Side-chain changes in a minibinder against a DUF3037 protein

The target was a DUF3037 domain-containing protein from Paraburkholderia, possibly a single domain of it.

Target sequence: MMKHACRYAIVRFMPYVETGEFANVGIVLMSPTAKYFGYRMLDRVRRVTAFFDELDPNIFRKARKTYLDEMTRIGSSIESAFVDAAKGPSANYAKFAFTELVKPRQAIMYADEERVILTDDPAEKLIELFDHYVGRVFATKAYQEREVER

Starting binder sequence: SDEERLRRYKRAARVFFYWAMGFTPRETEELMRQVPKDPDELEENVREWIRAAGLSPEEVAYLERLMRQ

Predicted structure:
């Protein structure tokens, strides 16, 4: 079974620096051994506005769009590095680009610390990490399935 | 022996993660806790990582030597 080393970070949304309250809203993941870059972001704004019930939803949507645009730009650079081995050590460039994407920033949407994991399927792991950290599937899906019949 | 093979392949994997991929020592050891325990599987993984990483011929030669020592 082929394993791949991954770097990932949890994307967080903290609209009010005054309280420091945040929600986990995404996962970004890169694997130089699998030549993979991927991300998954919360689409449903209601998950955020249910906690921040005074928040204009467009604040979240704009922050997410800005972060997605940055991920697209950096992801293209990472994926180009995977294809062009003639540029030298593509894994080092991909690491640099990922670290720049996830480094601490003074923004309401930002990445948590870098973490590492081995997996046989980075794309599947991305979904598992999202379901765990953003969806909290472990706490609610099993309970909701027991409640699905009314 | 399989113990000697595991030792060589684990050393090669550490050097690959730390030196070739740029993981920190802490990150490298976290990854090492997750590598295959079977020497044949670990060898297959390390050789594929070395092949796929876009390393220079000198870097590849060094890592392959670690696999054989």
């Amino acid at each position: 079974m082929m394993k791949h080393a991954c770097r990932y970070a949890i994307v967080r949304f903290m609209p009010y620096v005054e309280t420091g309250e945040f929600a986990n809203v995404g996962i970004v993941l890169m694997s130089p051994t699998a030549k993979y870059f991927g991300y998954r972001m919360l689409d449903r704004v209601r998950r955020v506005t249910a906690f921040f019930d005074e928040l204009d939803p467009n604040i979240f949507r704009k922050a997410r769009k800005t972060y997605l645009d940055e991920m697209t730009r950096i992801g293209s650079s990472i994926e180009s590095a995977f294809v062009d081995a003639a540029k030298g050590p593509s894994a080092n460039y991909a690491k640099f680009a990922f670290t720049e994407l996830v480094k601490p920033r003074q923004a309401i949407m930002y990445a948590d610390e870098e973490r590492v994991i081995l997996t046989d399927d980075p794309a599947e792991k991305l979904i598992e990490l999202f379901d765990h950290y953003v969806g909290r599937v472990f706490a609610t899906k099993a309970y909701q399935e027991r409640e699905v019949e009314r | 022996s399989d113990e000697e093979r595991l030792r060589r392949y684990k050393r090669a994997a550490r050097v690959f993660f730390y030196w070739a991929m740029g993981f920190t020592p802490r990150e490298t050891e976290e990854l090492m806790r997750q590598v295959p325990k079977d020497p044949d599987e670990l060898e297959e993984n390390v050789r594929e990582w070395i092949r796929a990483a876009g390393l220079s011929p000198e870097e590849v030669a060094y890592l392959e030597r670690l696999m054989r020592q």

All structures and binding effects described here came from computational prediction, not from experiment.

Trial 1 made three changes to the starting binder, the first template: F17->W, E27->R and E41->Y. F17, in helix 1, had rested against target A5. E27, in helix 2, had formed a salt bridge with target R7 and lain near target V116 and E114, while E41, in helix 3, had hydrogen bonded to the backbone of target M1. Predicted affinity was much lower, and the complex could not be modelled reliably. A bulkier ring at A5 or a positive charge facing R7 might have been responsible, but the changes were not tested separately.

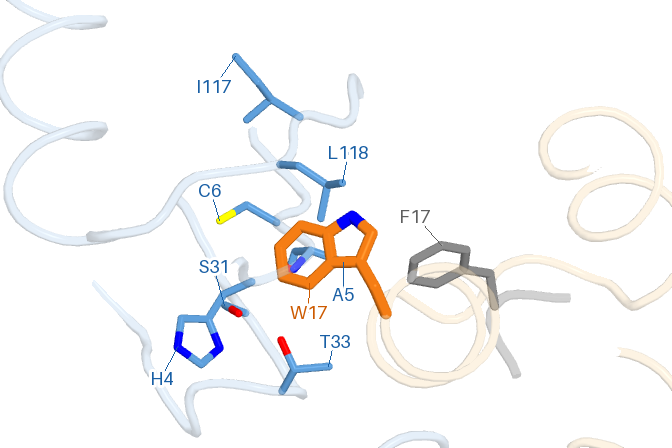
F17->W overlaid on the template's pose near target A5, T33 and L118, with the old side chain gray, the new one orange and target residues blue. The close-ups each come from a single predicted structure, whose polar contacts are dashed; the text follows the consensus of the predictions, so the two can differ.

Trial 2 tested L31->F alone. This helix 2 leucine had nestled among target A5, V116, I117 and L118, a hydrophobic patch on the target's strands. The change was predicted to be strongly deleterious, leaving no trustworthy binding arrangement. Phenylalanine is also hydrophobic, so the likely problem was shape: a large, rigid ring may not fit where a branched leucine did.

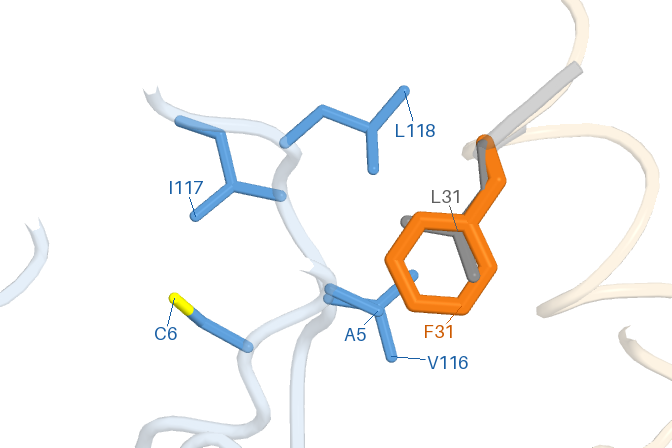
L31->F beside target A5, V116, I117 and L118.

Trial 3 combined E27->Q, A53->E and E59->Q. E27 had paired with target R7 but also sat close to the like charge of target E114. A53, in helix 3, had only grazed target A91, and E59, in helix 4, had no lasting target contact. Predicted affinity was higher, and this variant became the template. Q27 gave up the salt bridge, stayed against target V116 and hydrogen bonded to E114, plausibly turning a repulsion into an attraction. E53 reached target T33 and hydrogen bonded to the backbone of A91, while Q59 remained uninvolved. Binder M21 also met target A5 and took over a backbone hydrogen bond to R7 from binder G22. No single change could be credited.

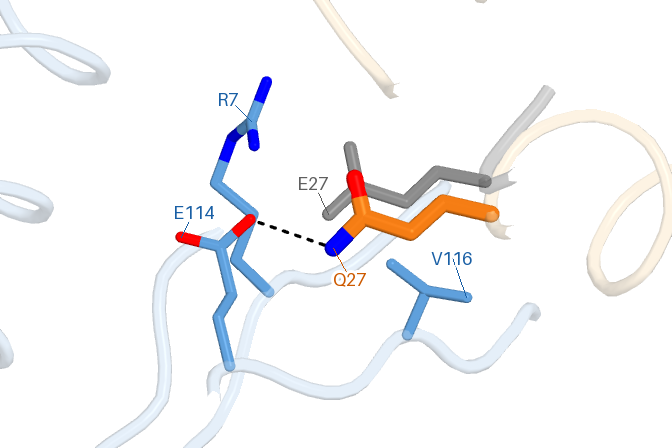
E27->Q with target R7, E114 and V116.

Trial 4 introduced E44->R in helix 3, where the glutamate had made no persistent contact with the target. The change was predicted to be neutral, and the template was kept. The arginine found no partner either, although binder N45 lost its hydrogen bond to the backbone of target M1. Reversing the charge probably mattered little because the side chain was outside the main interface.

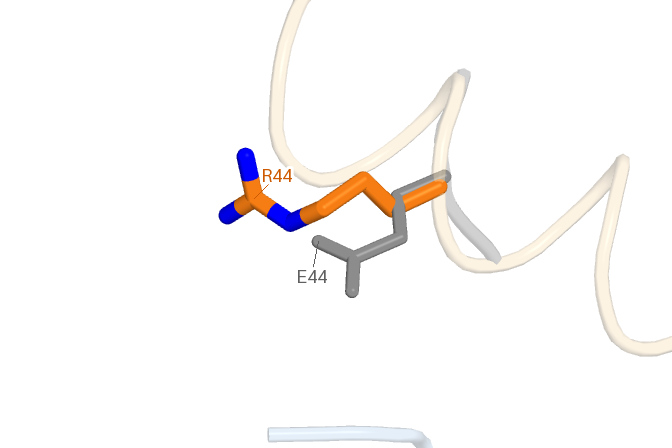
E44->R, with no target residue near enough to be drawn.

In trial 5 the changes were F16->Y, A20->V and Q27->P. In helix 1, F16 had leaned on target T33, and A20 had brushed target A91 and N92. Q27 had engaged target E114 and V116. Predicted affinity fell sharply, and no dependable complex emerged. Proline cannot make glutamine's side-chain hydrogen bond and can disrupt a helix, which made it a reasonable suspect, though the added bulk in helix 1 could also have contributed.

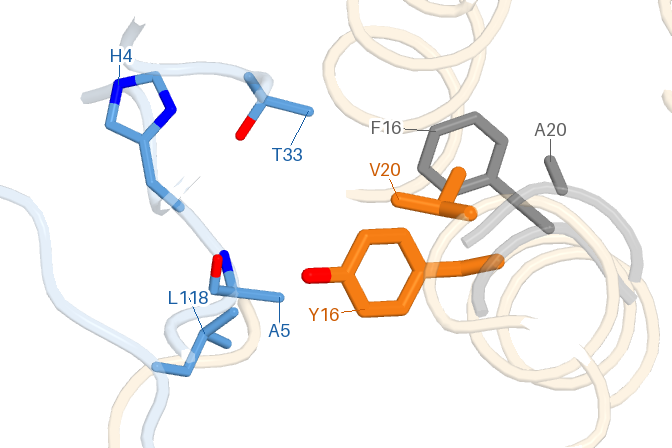
A20->V and F16->Y overlaid on the template's pose near target H4, A5, T33 and L118.

Trial 6 brought together A20->S, L31->G and Q34->I. A20 had lain at the fringe of target A91 and N92, and L31 in the hydrophobic patch. Q34, in helix 2, had contacted target I117 and L118 and hydrogen bonded to the L118 backbone. The set was predicted to be highly deleterious, with the binder's placement uncertain. Glycine would leave the patch uncovered and loosen the helix, and isoleucine has no polar group to offer the target backbone.

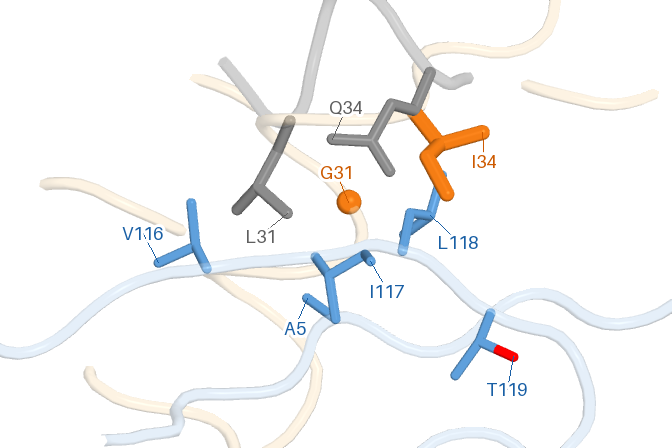
L31->G and Q34->I overlaid on the template's pose near target A5, V116, I117 and L118.

Trial 7 applied E30->W, E48->V and W49->Q. E30, in helix 2, had lain against target V116. In helix 3, E48 had touched target M2, while W49 had covered target M2, K3 and T33 and hydrogen bonded to the K3 backbone. Predicted affinity was far lower, and the model gave no reliable pose. Losing the broad tryptophan ring looked costly, but this combination could not establish that.

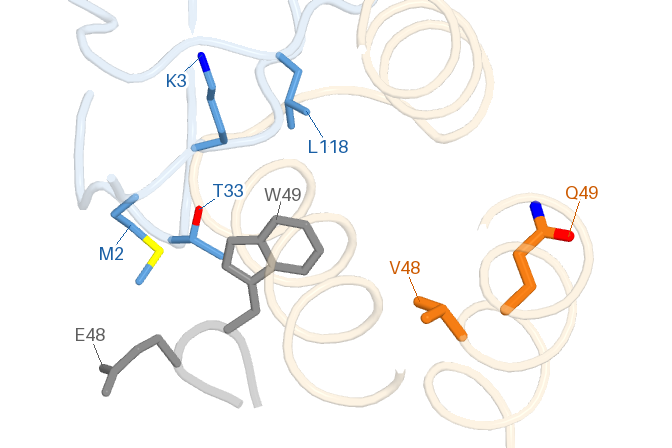
W49->Q and E48->V overlaid on the template's pose near target M2, K3 and T33.

Trial 8 took E30->W by itself, replacing the glutamate that had touched target V116. This too was predicted to be strongly deleterious, without a credible bound structure. The modest original contact did not explain so large an effect. The result did show that E30->W could have accounted for trial 7, which therefore said little about E48 or W49.

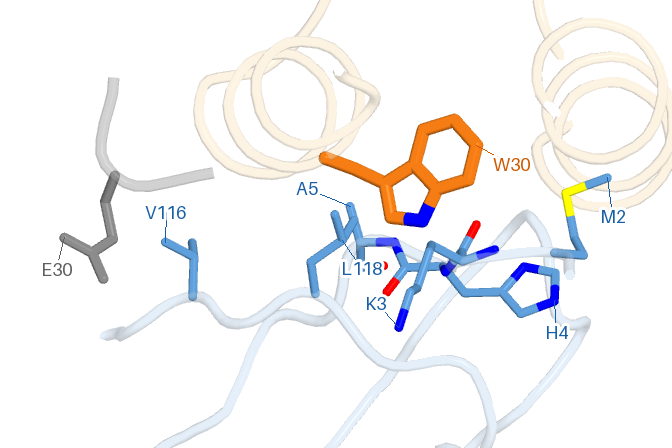
E30->W overlaid on the template's pose, with target A5, V116 and L118 among the residues drawn.

Trial 9 changed F23->M, E48->Q and E53->N. F23, in the loop after helix 1, had spanned target A5, R7 and V116. E48 had touched target M2, and E53 had met target T33 and the A91 backbone. Predicted affinity was lower. M23 kept R7 and V116 but lost A5, and Q48 still touched M2. The shorter N53 lost the hydrogen bond and only skimmed target T33, P89 and A91. Thinner coverage at both 23 and 53 was a likely cause.

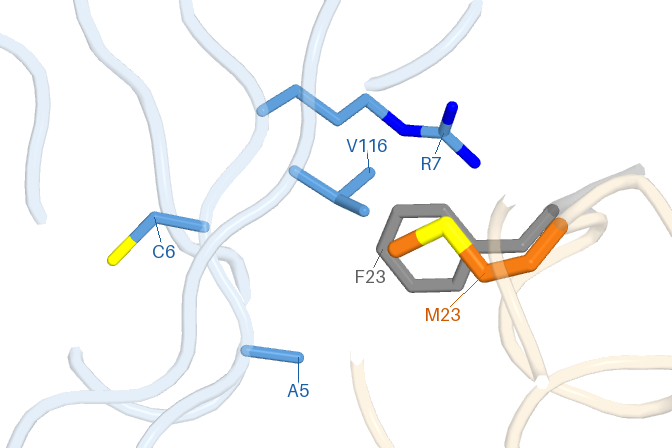
F23->M with target A5, C6, R7 and V116.

Trial 10 paired F23->Y with Q34->R. F23 had covered target A5, R7 and V116, and Q34 had lain along target I117 and L118, bonding to the latter's backbone. The pair was predicted to be deleterious. Y23 retained the ring's contacts, and R34 stayed against both its neighbours but without the hydrogen bond. Binder F17 and M21 both lost target A5, although M21 gained A91. The missing bond or the looser fit around A5 may have caused the decline.

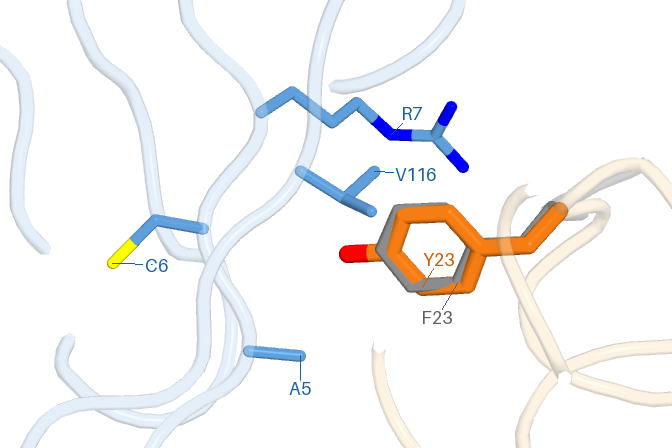
F23->Y with target A5, C6, R7 and V116.

Trial 11 consisted of A52->L in helix 3, where the alanine had made only glancing contact with target K35. The change was predicted to be beneficial and was carried into the template. L52 settled against target T33, while binder E53 lost that contact and binder M21 lost target A5. Leucine suits a helix and probably buried the threonine's methyl group well enough to outweigh those losses.

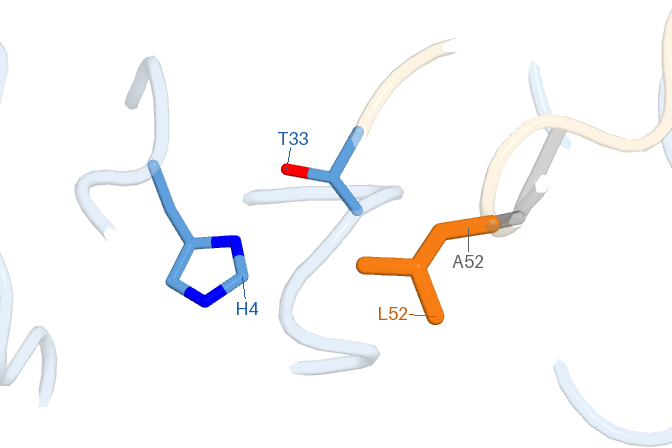
A52->L with target H4 and T33.

Trial 12 combined F23->M, L31->R and E44->L. F23 and L31 had shared target A5 and V116, with F23 also reaching R7 and L31 reaching I117 and L118. E44 had lain just within reach of target M2. Predicted affinity was much lower, and no convincing pose was found. Burying a charged arginine in the hydrophobic patch seemed the likeliest cause, since a variant carrying F23->M had still docked in trial 9.

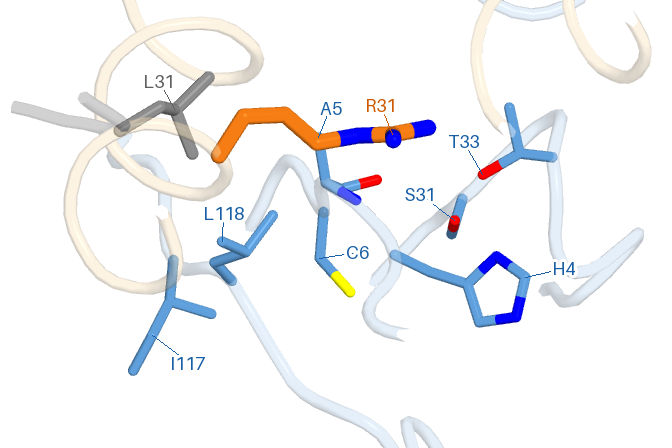
L31->R overlaid on the template's pose near target A5, I117 and L118.

Trial 13 made the changes M21->Y, G22->Y and G54->T. M21, at the end of helix 1, had touched target P32, and both it and the loop residue G22 had made backbone hydrogen bonds to target R7 in this template. G54, in the loop after helix 3, had no regular partner. The combination was predicted to be strongly deleterious. Yet Y21 kept its predecessor's interactions and added target A5, T33 and K95, Y22 touched K95, and T54 reached target P89. Binder E53 regained T33, but the bond from position 22 disappeared, as did the contact of binder P36 with target K3. The extra contacts may have come with strain, because loop glycines often adopt backbone angles that other residues tolerate poorly.

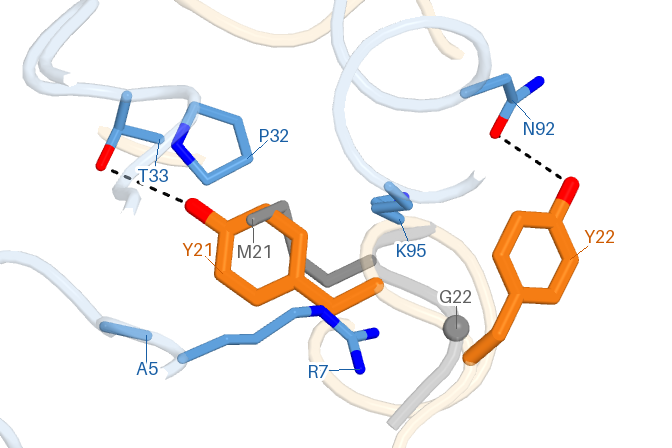
M21->Y and G22->Y with target A5, R7, P32, T33 and K95.

Trial 14 introduced G22->K, F23->R and Q27->K. G22 had bonded to target R7 through its backbone, F23 had covered target A5, R7 and V116, and Q27 had met target E114 and V116. Predicted affinity dropped steeply, and the binding mode was left unresolved. The new positive charges would have crowded near target R7 and K95, with the aromatic ring and the loop glycine lost as well.

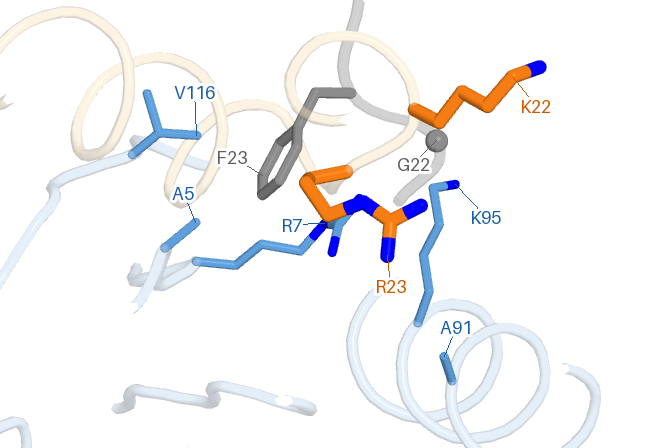
G22->K and F23->R overlaid on the template's pose near target A5, R7, K95 and V116.

Trial 15 tried E30->M alone, at the position lying against target V116. Predicted affinity was far lower, again with no reliable complex. Since flexible methionine fared like tryptophan, bulk alone was an unlikely explanation. The glutamate's charge or polarity may have mattered, but its contacts did not reveal how.

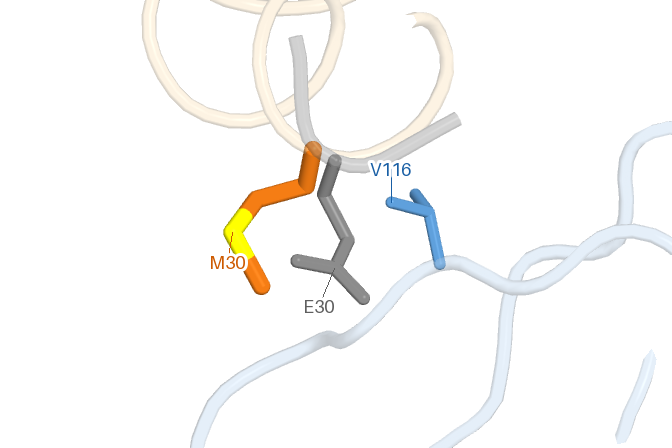
E30->M beside target V116.

Trial 16 grouped F17->M, M21->I and V35->A. F17 had touched target A5, M21 had met target P32 and R7, and V35, in the loop after helix 2, had rested on target L118. These changes were predicted to be highly deleterious. M17 made no lasting contact and A35 scarcely reached L118, whereas I21 preserved the methionine's interactions. Binder F16 gained contact with target T33, and binder G22 a backbone hydrogen bond to target K95, but these apparently did not offset the reduced hydrophobic cover.

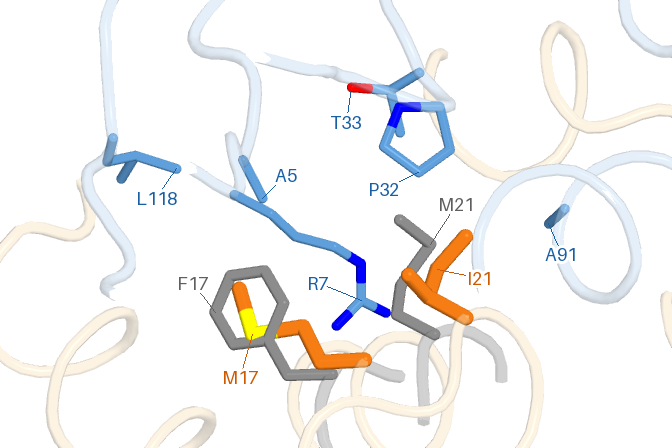
M21->I and F17->M with target A5, R7, P32 and L118.

Trial 17 paired R11->A with M21->E, both in helix 1. R11 had no steady partner on the target, while M21 had touched target P32 and made a backbone hydrogen bond to R7. Predicted affinity was higher, and both changes were kept. E21 retained those interactions and added a salt bridge with R7, and binder E53 formed another with target K95. A11 remained away from the target. Better charge pairing was the likely reason, although M21->E was never tested alone.

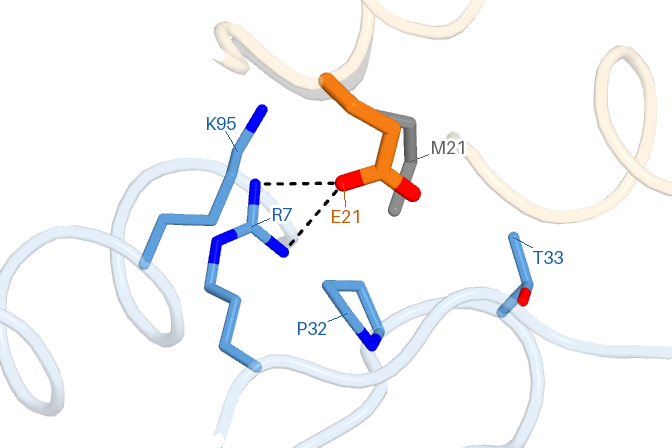
M21->E with target R7, P32, T33 and K95.

This variant was the best overall, carrying R11->A, M21->E, E27->Q, A52->L, A53->E and E59->Q. Its predicted affinity was much higher than that of the starting binder, and its interface was modelled with confidence.

Final binder sequence: SDEERLRRYKAAARVFFYWAEGFTPRQTEELMRQVPKDPDELEENVREWIRLEGLSPEQVAYLERLMRQ

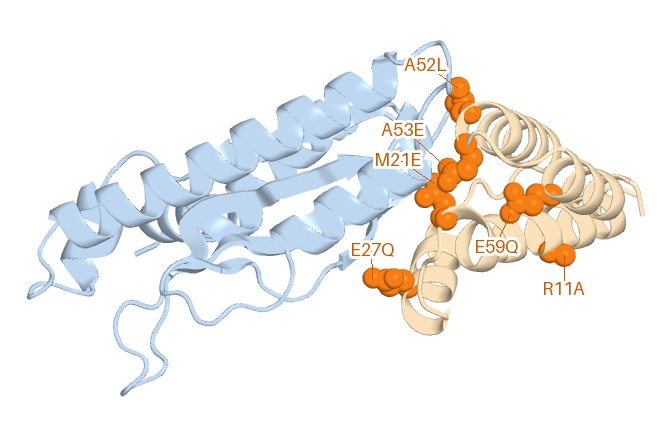
The final complex, with the target pale blue, the binder pale orange and side chains that differ from the start as orange spheres.

The predictions favored a closely fitted hydrophobic center on target A5, V116, I117 and L118, supplied by binder F17, F23, L31 and V35. Position 31 did best with leucine, and even phenylalanine was rejected there. Target T33 favored nonpolar cover, with L52 joining binder F16 and W49. Binder Q34, E41, N45 and W49 hydrogen bonded to the target backbone at L118, M1 and K3, though none of those positions was tested alone.

Around this center, the predictions favored acidic side chains at binder 21 and 53, facing target R7 and K95, and a neutral glutamine at 27, facing target E114. They also favored keeping E30, for reasons that remained unclear. The features to avoid, mostly inferred from combined changes, were positive charges near target R7, smaller or charged residues in the hydrophobic center, proline in helix 2 and replacement of the binder's loop glycines.